The binder covered a patch where a helix ran out into a proline-containing loop, with a short helical turn from near the N-terminus alongside. This surface belonged to a ParB/Sulfiredoxin domain-containing protein from Erysipelotrichales, possibly shown here as a single domain, and the binder was an antibody Fv. Everything said here about structures and binding came from computation rather than measurement.

The target sequence: MKIETAALHEIQFNECAYTDALYCSLKRIGQNFPIHVKRLENGYRCVDGTKRLNAIQQILSEDPLFPKFQQIRILVVETARTAPPYHLHNHH

The starting Fv: VH: DVHLQESGPGLVKPSQSLSLTCYVTGYSLANLDLWTWIRQFPGNKLEWMGYILKSGKLFYNPSLKNRISITRDTSKNQFFLKLNSVTAEDTASYYCAALSIWIRAGVFYWGQGTTLTVSS VL: QIVLTQSPAIMSASPGEKVTLTCSASSTSDGYVMYWYQQKPGSSPKLWIYSTSKLASGVPARFSGSGSGTSYSLTISSLEAEDGASYFCHQASLYESTFGGGTKLEIK

Residues are numbered sequentially along each chain, and binder residues carry VH or VL. At the outset, VH Asp33, Leu34 and Ile101 surrounded the target's Pro64, while VH Leu34, Tyr51 and Phe108 and VL Ala92 and Leu94 met its Leu65. Each step was compared with the parent sequence, meaning the best design up to that point.

We began with VH A105R and VL Y35R. The CDR-H3 alanine had grazed the target's Ala7 and His9, and the tyrosine its Leu65. The pair was predicted to bind worse and was dropped. No reliable pose emerged, but two long, charged side chains may have been hard to accommodate beside largely nonpolar neighbors.

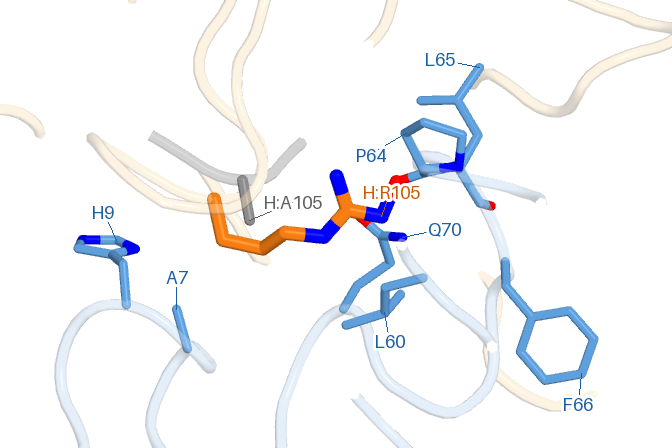
VH A105R near the target's Ala7, His9, Leu60 and Gln70, with the old side chain gray, the new one orange and target residues blue. In every panel, a dashed line is a polar contact in that particular model; the text goes by what most predictions agree on, which may be fewer bonds.

The second step combined VH L99I/G106Q with VL S93D. All three original residues had made light contacts: VH Leu99 with the target's Pro64 and Leu65, VH Gly106 with its Gln70, and VL Ser93 with its Leu65. The set was computed to be strongly unfavorable, so the parent stayed. The complex could not be placed with confidence; crowding at the former glycine and a charge beside Leu65 were both plausible causes.

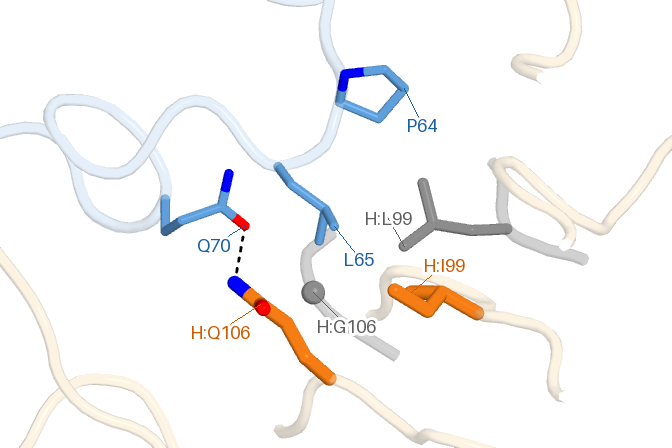
VH L99I/G106Q with the target's Pro64, Leu65 and Gln70.

Next came VH F59Y/I103L and VL G31N. VH Phe59 had no lasting contact, VH Ile103 brushed the target's His9, and VL Gly31 brushed its Pro67. This variant was predicted to bind better and became the parent sequence. The new residues behaved much like the old, and VL Tyr32 stopped packing on Pro67, so the contacts did not explain the gain.

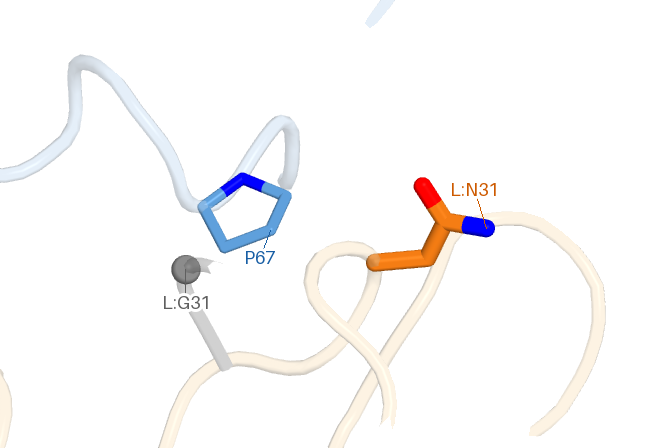
VL G31N beside the target's Pro67, with the old binder superposed on the new pose.

Step four, VH D33S/L99R/I101V, changed three neighbors of the target's Pro64. VH Asp33 rested on that ring, VH Leu99 skimmed it and Leu65, and VH Ile101 spanned Leu60, Ser61 and Pro64. The combination was predicted to be severely damaging and was discarded. No dependable pose remained. Shortening two packing residues while adding an arginine probably spoiled the fit around the proline.

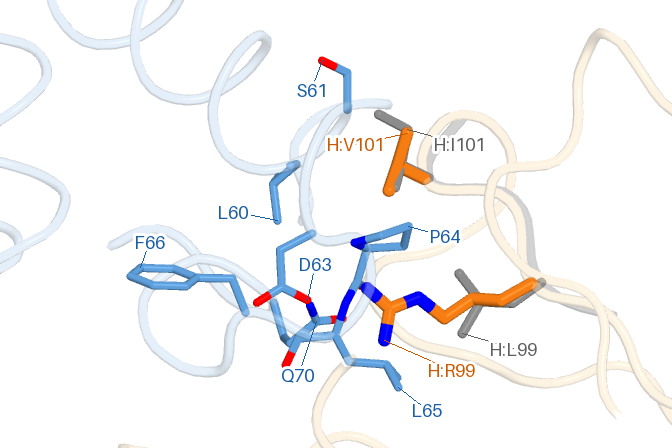
VH L99R/I101V superposed on the parent's pose, near the target's Leu60, Ser61, Pro64 and Leu65.

With VH D33F/L34I we stayed in CDR-H1, where the aspartate lay against the target's Pro64 and the leucine against both Pro64 and Leu65. Binding was predicted to be much worse, and the parent was retained. The placement was uncertain, but the result suggested that shape mattered here more than added hydrophobicity.

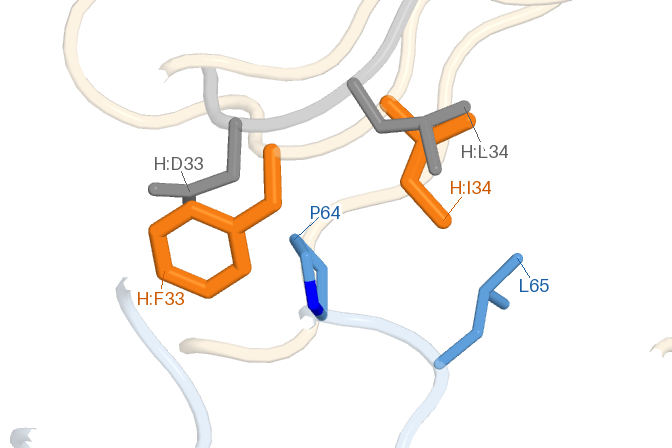
VH D33F/L34I superposed on the parent's pose, with the target's Pro64 and Leu65.

Step six paired VH I101W with VL L94K. The isoleucine bridged the target's Leu60, Ser61 and Pro64, and the CDR-L3 leucine leaned on its Asp63. Computed to be highly unfavorable, the pair was set aside. There was no trustworthy pose to show whether the lysine reached Asp63, and the indole may simply have been too large for the isoleucine's place.

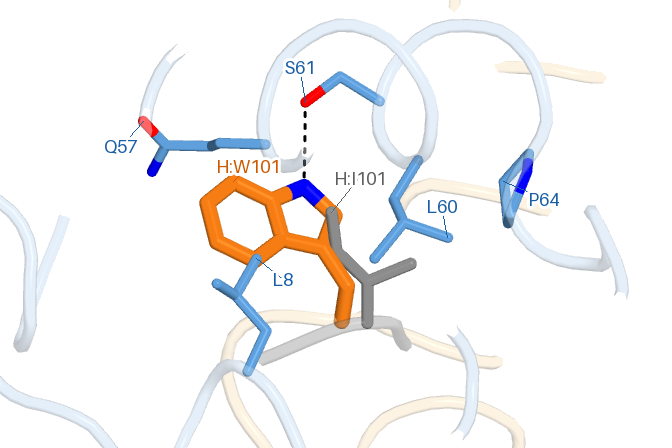
VH I101W among the target's Leu8, Gln57, Leu60, Ser61 and Pro64.

We then tried VH Y27L/G106Y with VL V33A. VH Tyr27 made no regular contact, the backbone of VH Gly106 hydrogen-bonded to the target's Gln70, and VL Val33 packed on that same glutamine. The variant was predicted to bind worse and was not kept. VH Leu27 stayed out of contact, VH Tyr106 offered packing in place of the hydrogen bond, and VL Ala33 only grazed Pro67 and Gln70. A looser hold on Gln70 was the likely cost.

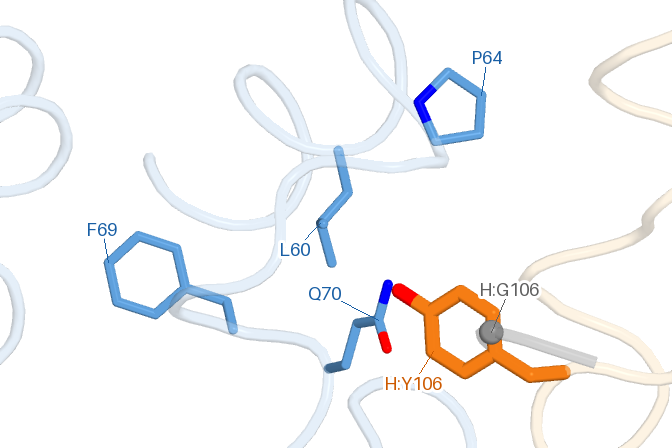
VH G106Y with the target's Leu60, Pro64, Phe69 and Gln70.

In step eight, VH L53E and VL L94I replaced two leucines, the first lightly touching the target's Glu62 and Pro64, the second resting on its Asp63. The prediction was for far worse binding, and the parent stood. The pose was unresolved, although a new carboxylate near Glu62 could well have been repelled.

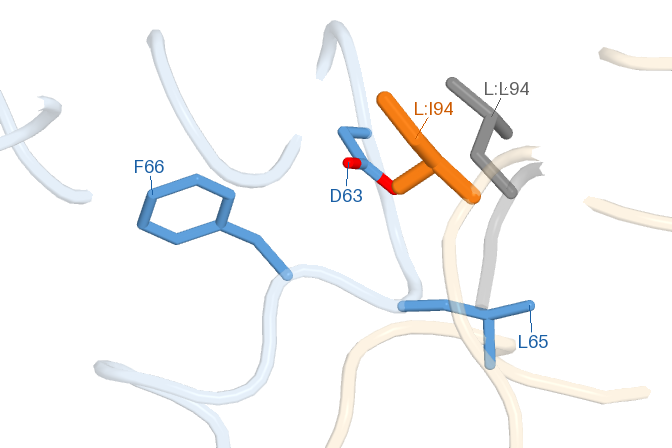
VL L94I superposed on the parent's pose, near the target's Asp63, Leu65 and Phe66.

VL Y35Q/L94F followed, changing the tyrosine that skimmed the target's Leu65 and, again, the leucine on its Asp63. These substitutions were predicted to be very damaging and were abandoned. With no credible pose, we could only infer that removing one aromatic ring and inserting another disturbed the fit around this loop.

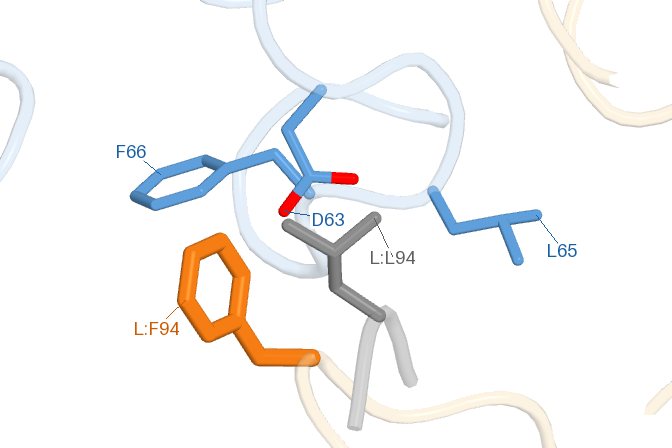
VL L94F with the target's Asp63, Leu65 and Phe66.

Step ten joined VH D33V to VL K54Y. The aspartate packed on the target's Pro64, and the CDR-L2 lysine on its Gln71. The pair was computed to be unfavorable and went no further. Both new residues kept those contacts, but VH Ile101 lost Leu60 and Pro64, and VH Trp102 lost Leu8. The cost apparently lay in a displaced CDR-H3.

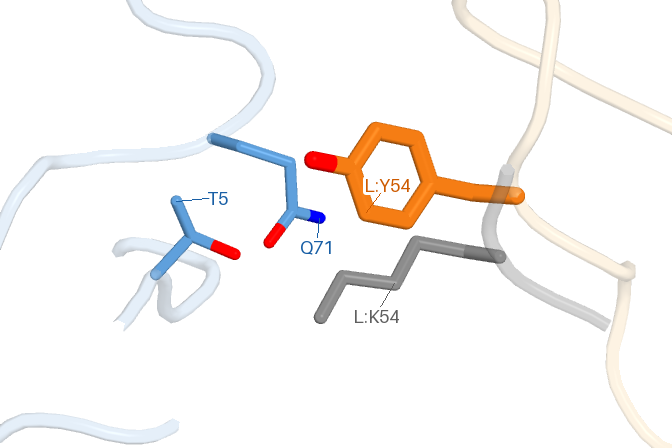
VL K54Y near the target's Thr5 and Gln71.

Then came VH G106A with VL S93G/L94I. The glycine's backbone bonded to the target's Gln70, the serine brushed its Leu65, and the leucine lay on its Asp63. Predicted binding was worse, leaving the parent in place. VL Gly93 still brushed Leu65 and VL Ile94 packed on both Asp63 and Leu65, but VH Ala106 met Gln70 without the hydrogen bond. Even a methyl group may have hindered that backbone's approach. Since VL L94I allowed a pose here, suspicion for step eight shifted toward VH L53E.

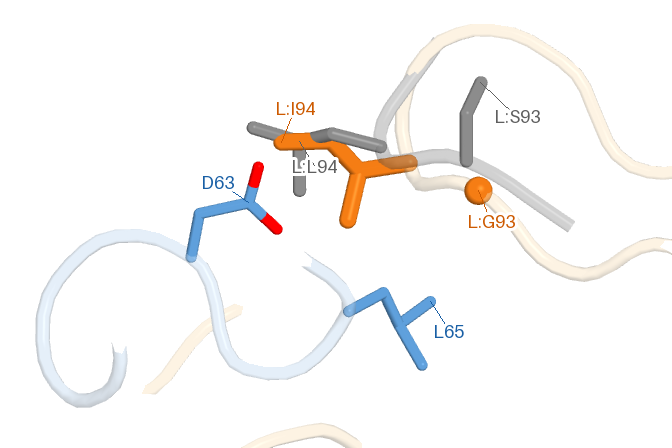
VL S93G/L94I with the target's Asp63 and Leu65.

Step twelve, VH D33N with VL K54N, returned to the residues packed against the target's Pro64 and Gln71, respectively. This pair was predicted to be advantageous and was carried forward. VH Asn33 stayed on Pro64, while VL Asn54 made only slight contact with Gln71. Unlike serine, phenylalanine or valine, asparagine preserved the aspartate's shape while removing its charge, which may have suited a proline near acidic target residues. The two substitutions were never tested separately.

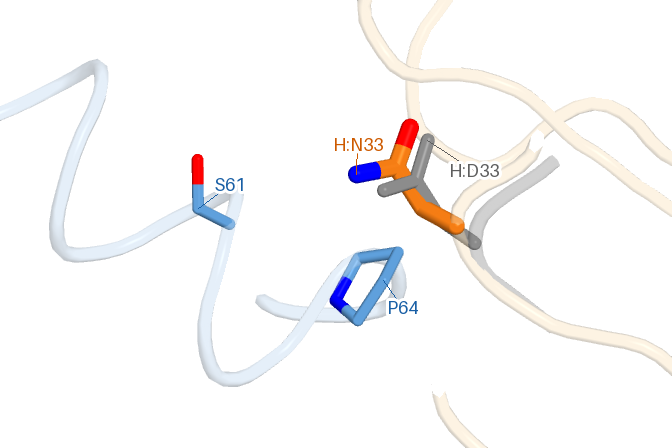
VH D33N beside the target's Ser61 and Pro64.

We next altered CDR-H3 with VH L99V/R104G/A105P. In the parent, the leucine packed on the target's Pro64, the arginine on its His9, and the alanine just reached Leu60, Pro64 and Gln70. The trio was computed to be favorable and entered the parent sequence. VH Val99 and Gly104 touched their partners more lightly, and VH Leu103 lost a backbone hydrogen bond to His9. However, VH Pro105 packed on Leu60, VH Gly106 regained its backbone bond to Gln70, and VL Tyr32 and Val33 packed on Pro67 and Gln71. Glycine followed by proline may have favored a turn that seated the loop better.

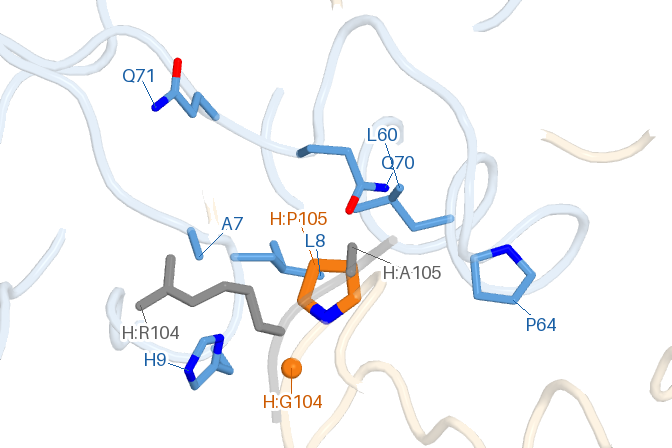
VH R104G/A105P near the target's His9, Leu60, Pro64 and Gln70.

Step fourteen was VH L103E/P105H, at the leucine skimming the target's His9 and the proline resting on its Leu60. The variant was predicted to bind much worse and was rejected. No firm pose was obtained. Two polar replacements presumably sacrificed nonpolar packing along with the proline's restraint on the loop.

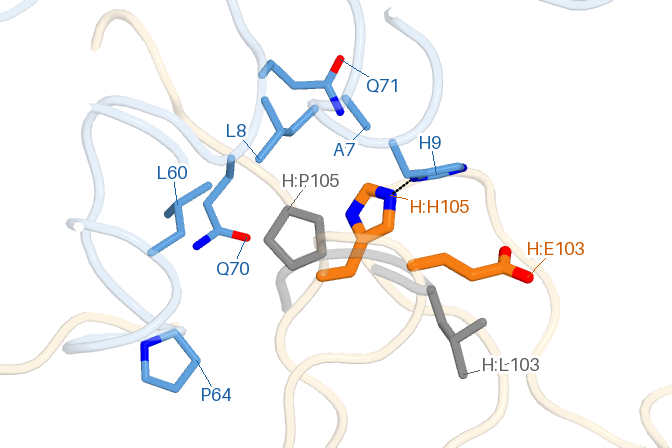
VH L103E/P105H near the target's Ala7, Leu8, His9 and Leu60.

VH F108M and VL L94V addressed residues lying against the target's Leu65 and Asp63, respectively. Together they were computed to be markedly unfavorable, and neither was adopted. VL Val94 still met Asp63, but VH Met108 had no persistent contact. VL Tyr50 and Asn54 engaged Gln71, while VL Asn31, Tyr32 and Val33 lost Lys68, Pro67 and Gln71. A flexible methionine was probably a poor substitute for a broad ring against Leu65.

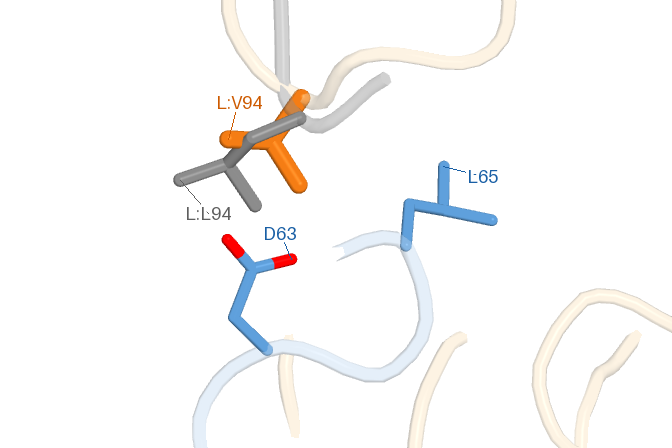
VL L94V with the target's Asp63 and Leu65.

In step sixteen, VH P105Y and VL Y50H replaced the proline on the target's Leu60 and a framework tyrosine hydrogen-bonded to its Glu10. The pair was predicted to be strongly damaging, so the parent remained. VH Tyr105 packed on Ala7 instead, and VL His50 lost steady contact. VH Gly106 lost its backbone bond to Pro64, and VL Tyr32 and Val33 came off Pro67 and Gln71. As with arginine and histidine, a large residue at VH 105 seemed to unseat the loop.

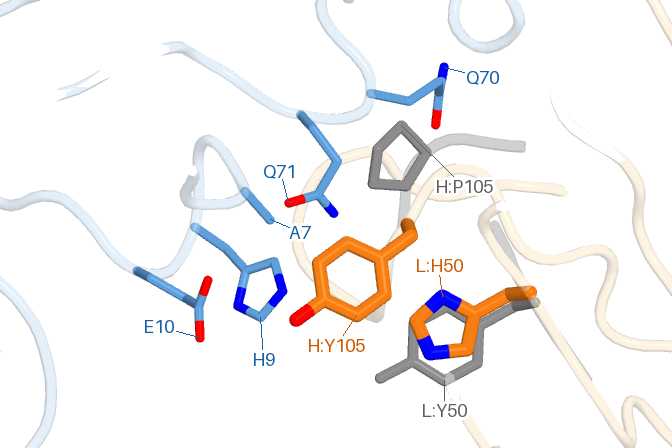
VH P105Y and VL Y50H near the target's Ala7, Glu10 and Gln70, with the old binder superposed on the new pose.

We then combined VH G56E and VL M34L, at two positions without steady target contact. The variant was predicted to bind better and took over as the parent sequence. Neither new residue engaged the target, and VL Asn31, Tyr32 and Val33 lost their packing on Lys68, Pro67 and Gln71. The contacts gave no explanation, though they suggested that this peripheral packing was dispensable.

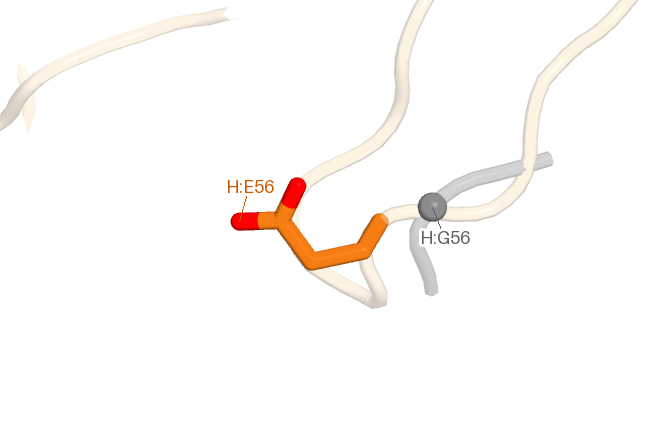
VH G56E, with no target residue close enough to be drawn.

Step eighteen brought together VH L53G/G106M and VL Y32F. The leucine grazed the target's Glu62 and the tyrosine its Pro67, while the glycine's backbone hydrogen-bonded to both the Pro64 backbone and Gln70. The set was computed to be very unfavorable and was discarded. The pose was indeterminate, but obstruction of those bonds would fit the earlier variants at VH 106.

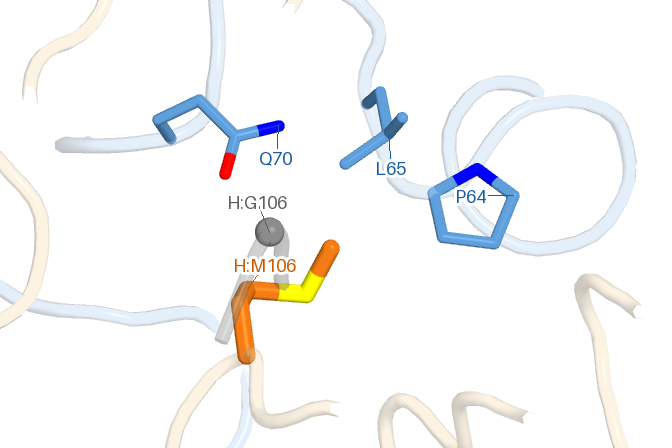
VH G106M with the target's Pro64, Leu65 and Gln70.

The best design overall came from step seventeen and carried VH D33N/G56E/F59Y/L99V/I103L/R104G/A105P and VL G31N/M34L/K54N. It was predicted to bind far better than the starting Fv, with a confidently modelled interface.

Its sequence: VH: DVHLQESGPGLVKPSQSLSLTCYVTGYSLANLNLWTWIRQFPGNKLEWMGYILKSEKLYYNPSLKNRISITRDTSKNQFFLKLNSVTAEDTASYYCAAVSIWLGPGVFYWGQGTTLTVSS VL: QIVLTQSPAIMSASPGEKVTLTCSASSTSDNYVLYWYQQKPGSSPKLWIYSTSNLASGVPARFSGSGSGTSYSLTISSLEAEDGASYFCHQASLYESTFGGGTKLEIK

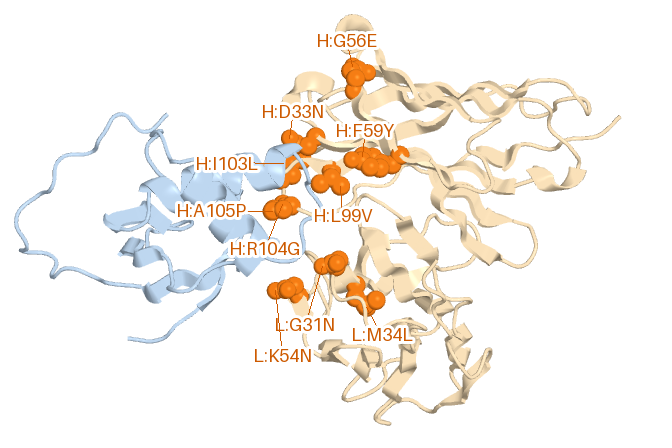
The whole final complex, with the target pale blue, the binder pale orange and side chains that differ from the start as orange spheres.

So what did this target want? The predictions favored a close, mostly nonpolar fit around its Pro64 and Leu65. VH Leu34 touched both, compact VH Asn33 and Val99 flanked the proline, and aromatic VH Tyr51 and Phe108 covered the leucine. Along the helices, medium-sized aliphatic VH Ile101 lay on Leu60 and Ser61, VH Pro105 on Leu60, and VH Trp102 on Leu8 and Gln57. Glycine was preferred at VH 106, where the backbone bonded to Pro64 and Gln70, with VL Val33 also packing on Gln70. Leucine was preferred at VL 94, against Asp63.

The predictions argued against any tested side chain at VH 106, large residues at VH 105, resizing VH Ile101, losing the ring at VH 108, and replacing VH Leu53 or VL Leu94. Because substitutions always came in groups, these preferences remained inferences, best supported where several different replacements pointed the same way.